# A helical minibinder on the surface of FliS

The starting design is a 78-residue minibinder with four helices, set against the flagellar export chaperone FliS from Gammaproteobacteria.

Target sequence: MRRAIKMYNHMNAQTQLTDASPHKVIQLLMAGAIDRLIKVSAMMENGSGNYHDTLANAIDIILALNSALDMEKGGEISENLNALYDYMQLQLVQANIEKDHKKVDEVVELIKTIKDGWDQISDQV

Starting binder sequence: DEAEEEFLEFVKEVYDENPHFRELMKENPHLAVAYFIYEQEDPFSDFFDEVREKFEGDIEGFLRYNRKLKERIISLFQ

Predicted complex (target, then binder):
Amino acid sequence: MRRAIKMYNHMNAQTQLTDASPHKVIQLLMAGAIDRLIKVSAMMENGSGNYHDTLANAIDIILALNSALDMEKGGEISENLNALYDYMQLQLVQANIEKDHKKVDEVVELIKTIKDGWDQISDQV
Amino acid sequence: DEAEEEFLEFVKEVYDENPHFRELMKENPHLAVAYFIYEQEDPFSDFFDEVREKFEGDIEGFLRYNRKLKERIISLFQ
Repeated sequence: MRRAIKMYNHMNAQTQLTDASPHKVIQLLMAGAIDRLIKVSAMMENGSGNYHDTLANAIDIILALNSALDMEKGGEISENLNALYDYMQLQLVQANIEKDHKKVDEVVELIKTIKDGWDQISDQV
Repeated sequence: DEAEEEFLEFVKEVYDENPHFRELMKENPHLAVAYFIYEQEDPFSDFFDEVREKFEGDIEGFLRYNRKLKERIISLFQ
């Protein structure tokens, strides 16, 4: 059963990868981090469920977005995004230590703000 | 281990069959790998669930494992 579900998801993954531009991939990763962090915040607030794995995945997405920045071509914008992504991962680590879902909510709003700006760039292509 | 090797074989299959993934990997390997790991329709959620159970809330250990896994994926296609 697990292998059958894996095979089904394998086919879907191949289809989605065919259509994704680099710009679209960044949009999807930002959305994926947001979705995960909303779930983490709810679990942290309720004290129910084990959010640590979902939080770890969201942090890793943020680190990947940071690693994907082209610092040579991006200039000051890439430096500002680098600093924002660093801040976000530090805030999420601290949120976990303190069990403070409000810090997670802050990061969600920061990513949404970045994503809003990123989404507007796609209309100029 | 067994699950990791299955995952890497799946990555190789997608690379061989998907020209867009090949192009994205060439243009920005870090972005391509992150997209492959996190934004596919969860064919990897079961694999990463097994990995996360191994670390049991050790977020730093999990992230260190994932960094090494991403480096391994990138090196497959050099």

All structures here are predicted, and each outcome comes from comparing modelled interfaces, not from measurement.

The binder's third helix lays Leu31, Ala34 and Tyr35 across a hydrophobic patch that includes FliS Leu17, Val25 and Leu29. Its fourth helix brings Ile59 and Phe62 against FliS Ala56, while its Asn66 and Lys70 engage FliS Asp60. Its first two helices meet the target's N-terminal region. Each variant is made from and compared with the current lead, initially this design.

## The hydrophobic patch and its borders

With H20E and E39M, predicted binding is reduced. Binder Glu20 loses the histidine's contact with FliS Leu17 and lies near FliS Asp19, where like charges may repel. Binder Met39 meets the same target leucines as the glutamate it replaces.

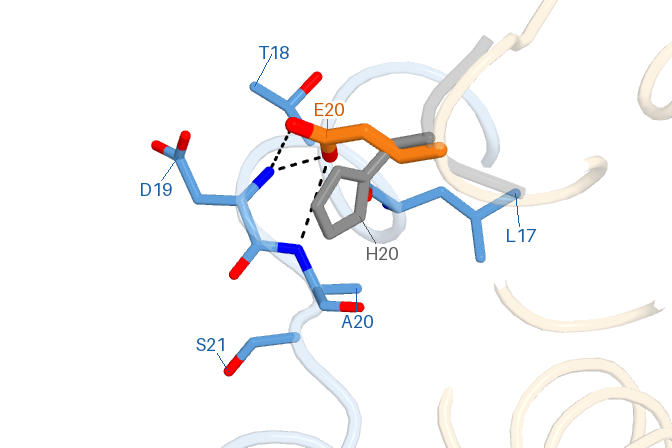
H20E is shown with the old side chain in gray, the new in orange, and FliS residues including Leu17, Thr18 and Asp19 in blue. Throughout, dashed lines are the polar contacts of just the one model drawn; the text counts only contacts that most of the models share.

The variant P43G with I59E is a much poorer predicted binder. Binder Ile59 rests against FliS His52, Leu55 and Ala56, whereas glutamate only grazes this site, perhaps because its charge suits the nonpolar surface badly. Binder Gly43 also gives up the proline's contact with FliS Asn9.

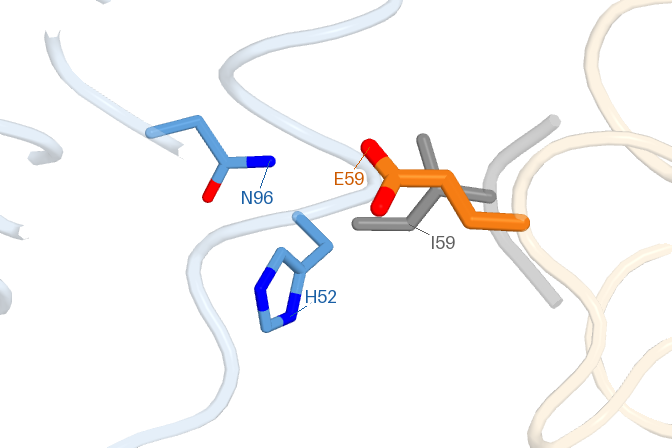
I59E is shown near FliS His52 and Asn96, with the old binder laid onto the new pose.

Pairing L24F with Y38L is computed to be strongly unfavorable. Binder Phe24 adds a contact with FliS Val25, but binder Leu38 reaches only FliS Arg36. The tyrosine's packing around FliS Ile61 and its hydrogen bond to FliS Asp60 are gone, which may outweigh the gain.

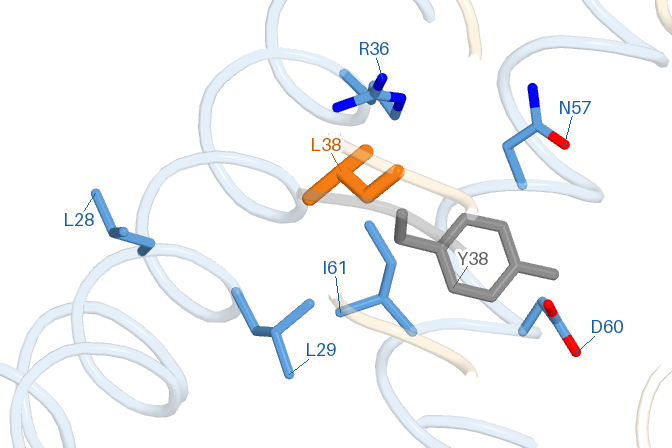
Y38L is shown with FliS Arg36, Asn57, Asp60 and Ile61.

## FliS Asp60 and the N-terminal helix

P43A with K70R improves predicted binding, and this variant becomes the current lead. Binder Arg70 preserves the salt bridge to FliS Asp60 and, being longer than lysine, also reaches FliS Ala64. Binder residue 43 trades FliS Asn9 for Met7. Either mutation could account for the gain.

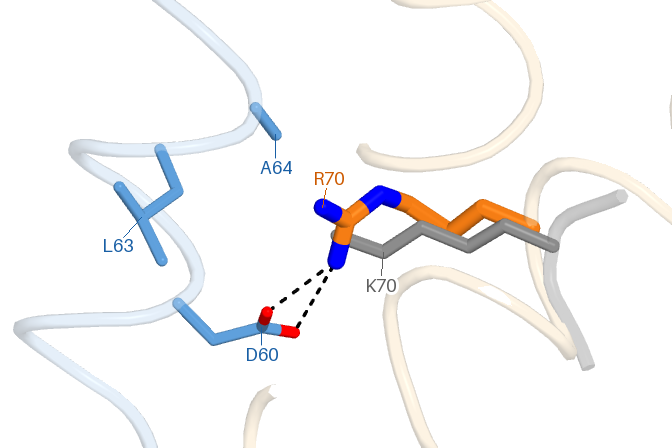
K70R is shown with FliS Asp60, Leu63 and Ala64.

Adding Q40S and A43E gives a better predicted binder, and both are carried forward. Binder residue 40 has no consistent target contact before or after, while binder Glu43 lies against FliS Asn9 and Ala13 instead of Met7. The pose shifts, and binder Asn18 regains a hydrogen bond to the backbone of FliS Gln14, so the benefit may come from reseating this whole edge.

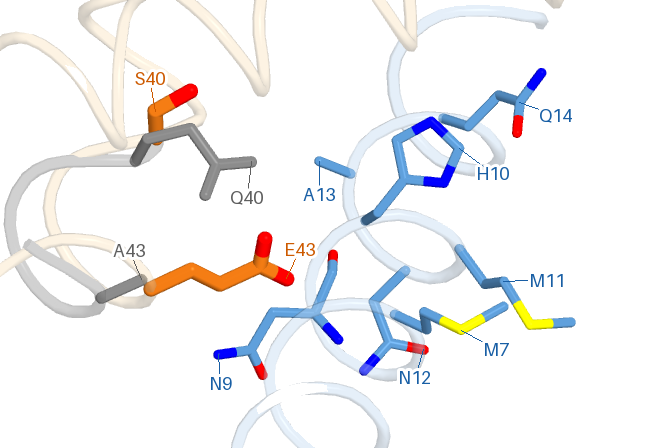
A43E and Q40S are shown with FliS Met7, Asn9, His10 and Ala13.

Predicted binding is greatly reduced by N18D with H20Y. Aspartate lacks the amide donor that binder Asn18 offers the backbone of FliS Gln14, and it meets FliS Tyr8 instead. Binder Tyr20 keeps the hydrogen bond to the backbone of FliS Ala20, but the pose moves and binder Phe36 leaves FliS Leu17.

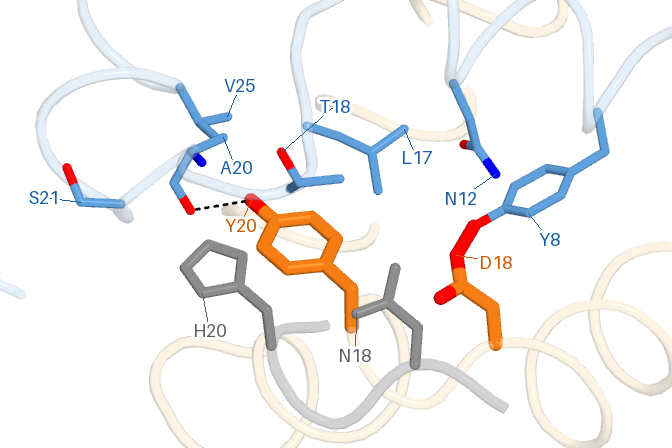
H20Y and N18D are shown with FliS Tyr8, Leu17, Thr18 and Ala20.

## The binder's third and fourth helices

The combination of E17D and Y38E is computed to be unfavorable. Binder residue 17 makes little contact in either form. Binder Glu38 gains a salt bridge to FliS Arg36 but loses the ring's contacts with FliS Gly32 and Ile61, suggesting that an ion pair may not repay lost packing.

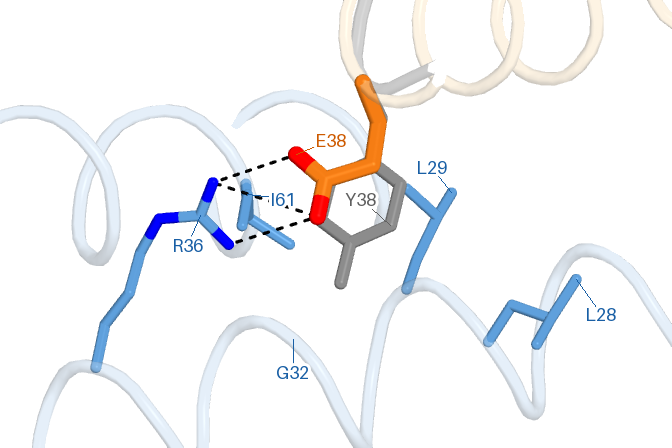
Y38E is shown with FliS Leu29, Gly32, Arg36 and Ile61.

F62T with R70H yields a far poorer predicted binder. Binder Thr62 retains FliS Ala56 but not Asn57, and binder His70, shorter than arginine and mostly uncharged, forms no salt bridge to FliS Asp60. Both changes plausibly loosen the fourth helix's hold.

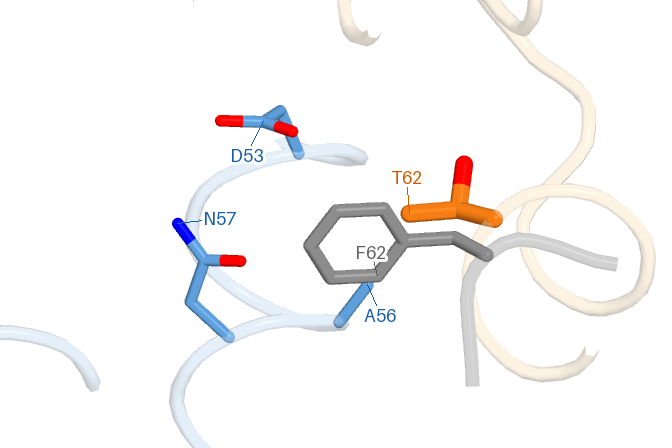
F62T is shown with FliS Asp53, Ala56 and Asn57.

When Y35L accompanies F62Q, predicted binding is sharply reduced. Binder Leu35 still touches FliS Leu17 and Val25 but no longer Ala20 or Leu28, and binder Gln62 loses FliS Asn57. Removing both aromatic rings probably leaves the surfaces less closely fitted.

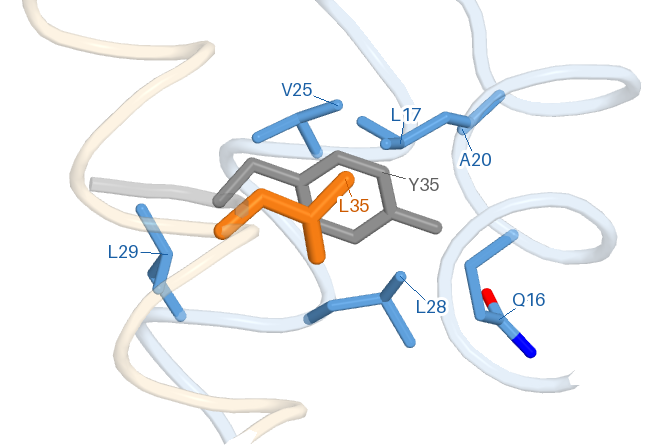
Y35L is shown with FliS Leu17, Ala20, Val25 and Leu28.

A34M with I59L is computed to be favorable, and the pair joins the current lead. Binder Ala34 scarcely reaches the target, whereas methionine extends across FliS Leu29, Asp60, Ile61 and Ala64. Binder Leu59 turns glancing contacts into packing against FliS Leu55, Ala56, Ile59 and Asn96. Both appear to fill spare room, and binder Glu41 and Arg52 gain salt bridges to FliS Arg36 and Asp53, respectively.

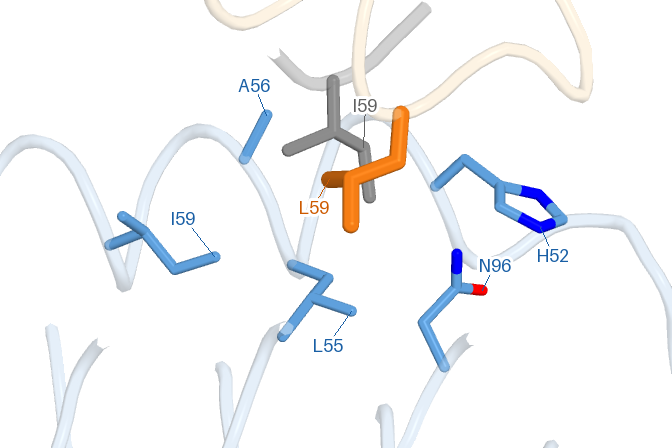
I59L is shown with FliS Leu55, Ala56, Ile59 and Asn96.

The variant carrying N18D and L63G is a much poorer predicted binder. Binder Asp18 again exchanges the backbone of FliS Gln14 for Tyr8. Glycine removes the side chain with which binder Leu63 covers FliS Ala56 and Ile59, and may also destabilize the fourth helix.

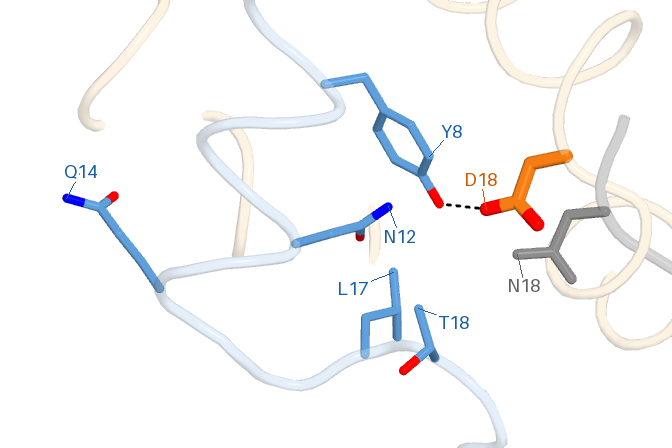
N18D is shown with FliS Tyr8, Asn12 and Gln14.

L31F with F44A greatly reduces predicted binding. The variant cannot be placed reliably on the target, so its contacts offer no explanation. Phenylalanine may crowd the site that binder Leu31 occupies among FliS Val25, Ile26 and Ala68, while binder Phe44, which has no regular target partner, may support the binder's own fold.

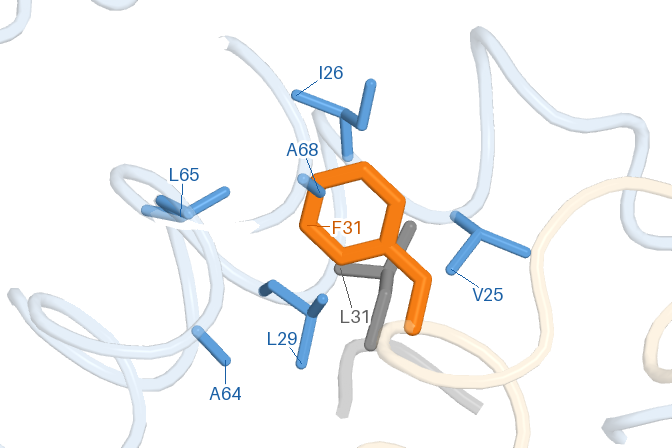
L31F is shown with FliS Val25, Ile26, Leu29 and Ala68.

Together, F10Y and M34F are computed to be highly unfavorable. Both residues keep their partners, binder Tyr10 on FliS His10 and binder Phe34 on the methionine's site. However, the salt bridges to FliS Arg36 and Asp53 disappear, possibly because a rigid ring at position 34 alters how the third helix sits.

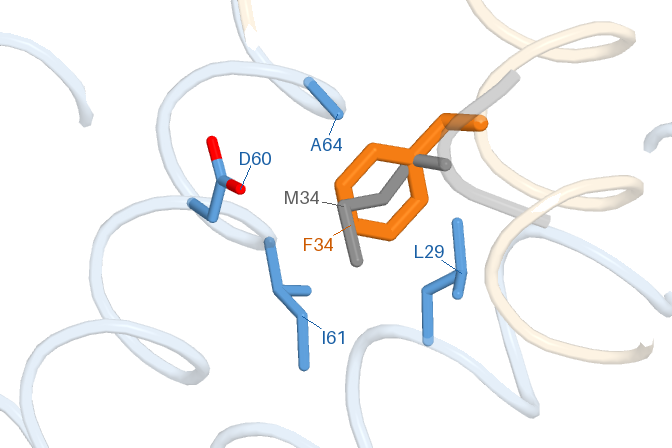
M34F is shown with FliS Leu29, Asp60, Ile61 and Ala64.

H30R and L59S make a far poorer predicted binder. In the current lead, binder His30 touches FliS Ser67 and binder Leu59 covers the surface around FliS Leu55. A small polar serine would probably cover that surface poorly, but the variant's placement is too uncertain to show this.

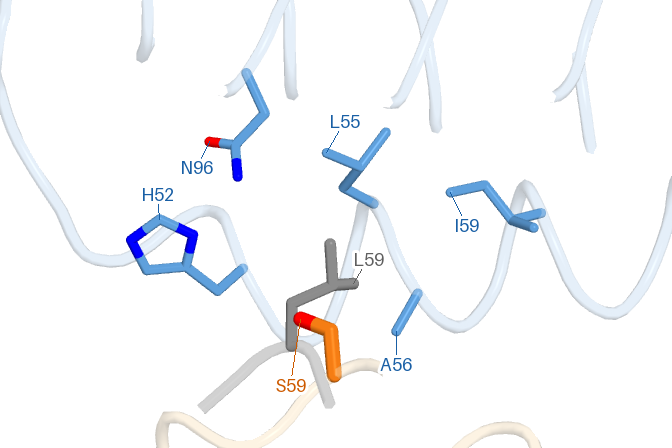
L59S is shown with FliS Leu55, Ala56, Ile59 and Asn96.

## The rim and neighboring aromatic residues

Predicted binding is reduced with L24Q and R70Q. Binder residue 24 only brushes the target as either leucine or glutamine. Neutral binder Gln70 cannot keep the salt bridge to FliS Asp60, which seems the likelier cost.

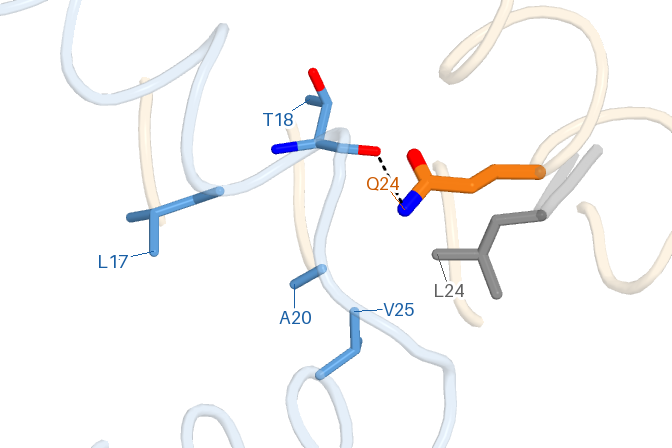
L24Q is shown with FliS Leu17, Ala20 and Val25.

The pair L24P and R52K is computed to be strongly unfavorable. No dependable arrangement of the complex emerges. Lysine could in principle preserve the salt bridge from binder Arg52 to FliS Asp53, whereas proline may disrupt the binder's second helix, but the two effects are not separated.

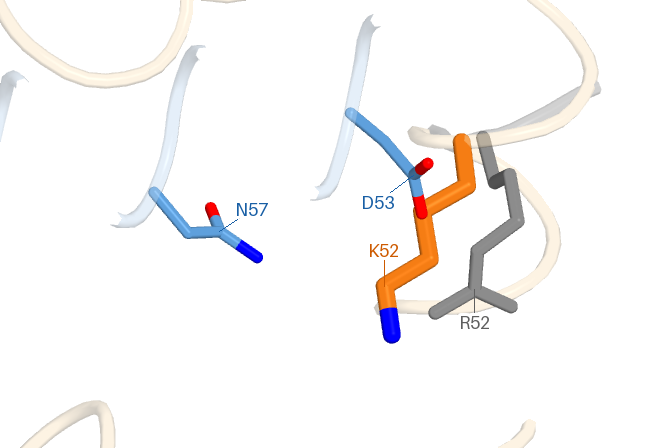
R52K is shown near FliS Asp53 and Asn57, with the variant laid onto the earlier design's pose.

F10Y with Y35H leaves predicted binding essentially unchanged, and the current lead is retained. Binder Tyr10 adds hydrogen bonds to the backbone of FliS Asn9 and His10, while binder His35 keeps FliS Leu17 and Val25 but loses Ala20. Each mutation may be tolerated, or a gain may offset a loss.

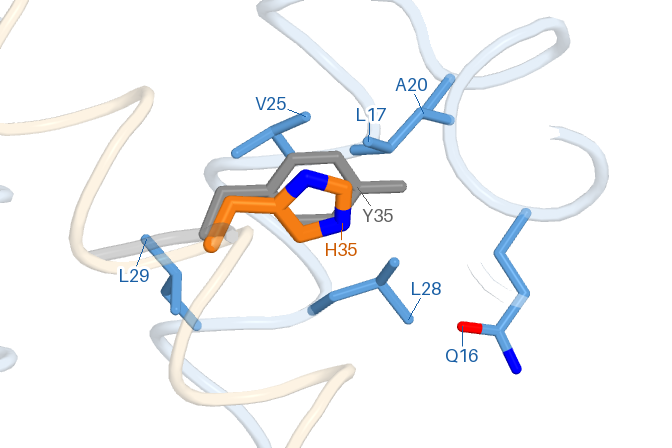
Y35H is shown with FliS Leu17, Ala20 and Val25.

With E43P and R70A, predicted binding is greatly reduced. Binder Pro43 keeps FliS Asn9 but loses His10, and binder Ala70 has neither the reach nor the charge to pair with FliS Asp60. Both losses may contribute.

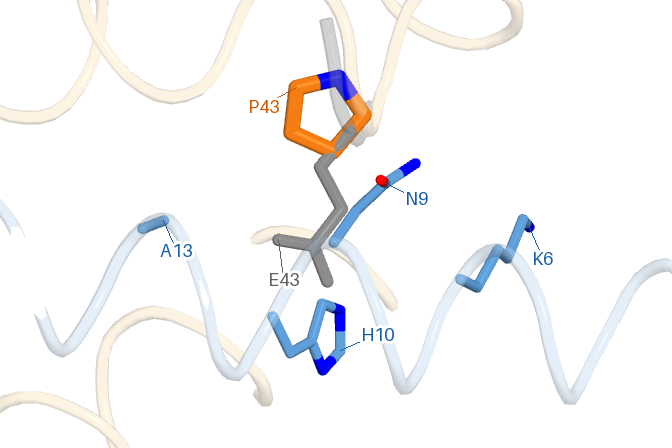
E43P is shown with FliS Lys6, Asn9, His10 and Ala13.

## The interface as a whole

The best design overall carries A34M, Q40S, P43E, I59L and K70R. It is a far better predicted binder than the start, and its interface is modelled with confidence.

Final binder sequence: DEAEEEFLEFVKEVYDENPHFRELMKENPHLAVMYFIYESEDEFSDFFDEVREKFEGDLEGFLRYNRKLRERIISLFQ

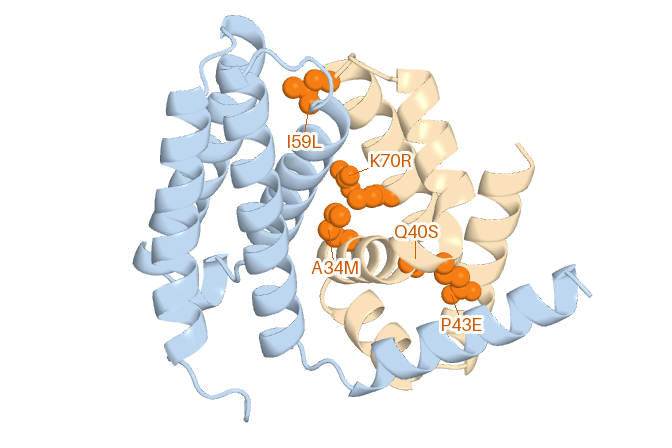
The final complex is shown with FliS in pale blue, the binder in pale orange, and side chains that differ from the start as orange spheres.

Because the mutations come in pairs, preferences at single positions are inferences. The predictions favor fitted nonpolar side chains on two target surfaces: binder Leu31 and a flexible Met34 around FliS Val25 and Leu29, and binder Leu59, Phe62 and Leu63 around FliS Ala56. They also favor rings at binder positions 35 and 38, with tyrosine at both, although histidine serves at 35 alongside Tyr10.

Around this core, the predictions favor binder Arg70 paired with FliS Asp60, an amide donor at binder position 18 for the backbone of FliS Gln14, and binder Glu43, introduced with Ser40, along the target's N-terminal helix. They disfavor variants that put polar residues at binder position 59, phenylalanine at 31 or 34, or an acid beside FliS Asp19, as well as those that remove the positive charge at 70 or place proline at 24 or glycine at 63 within the binder's helices.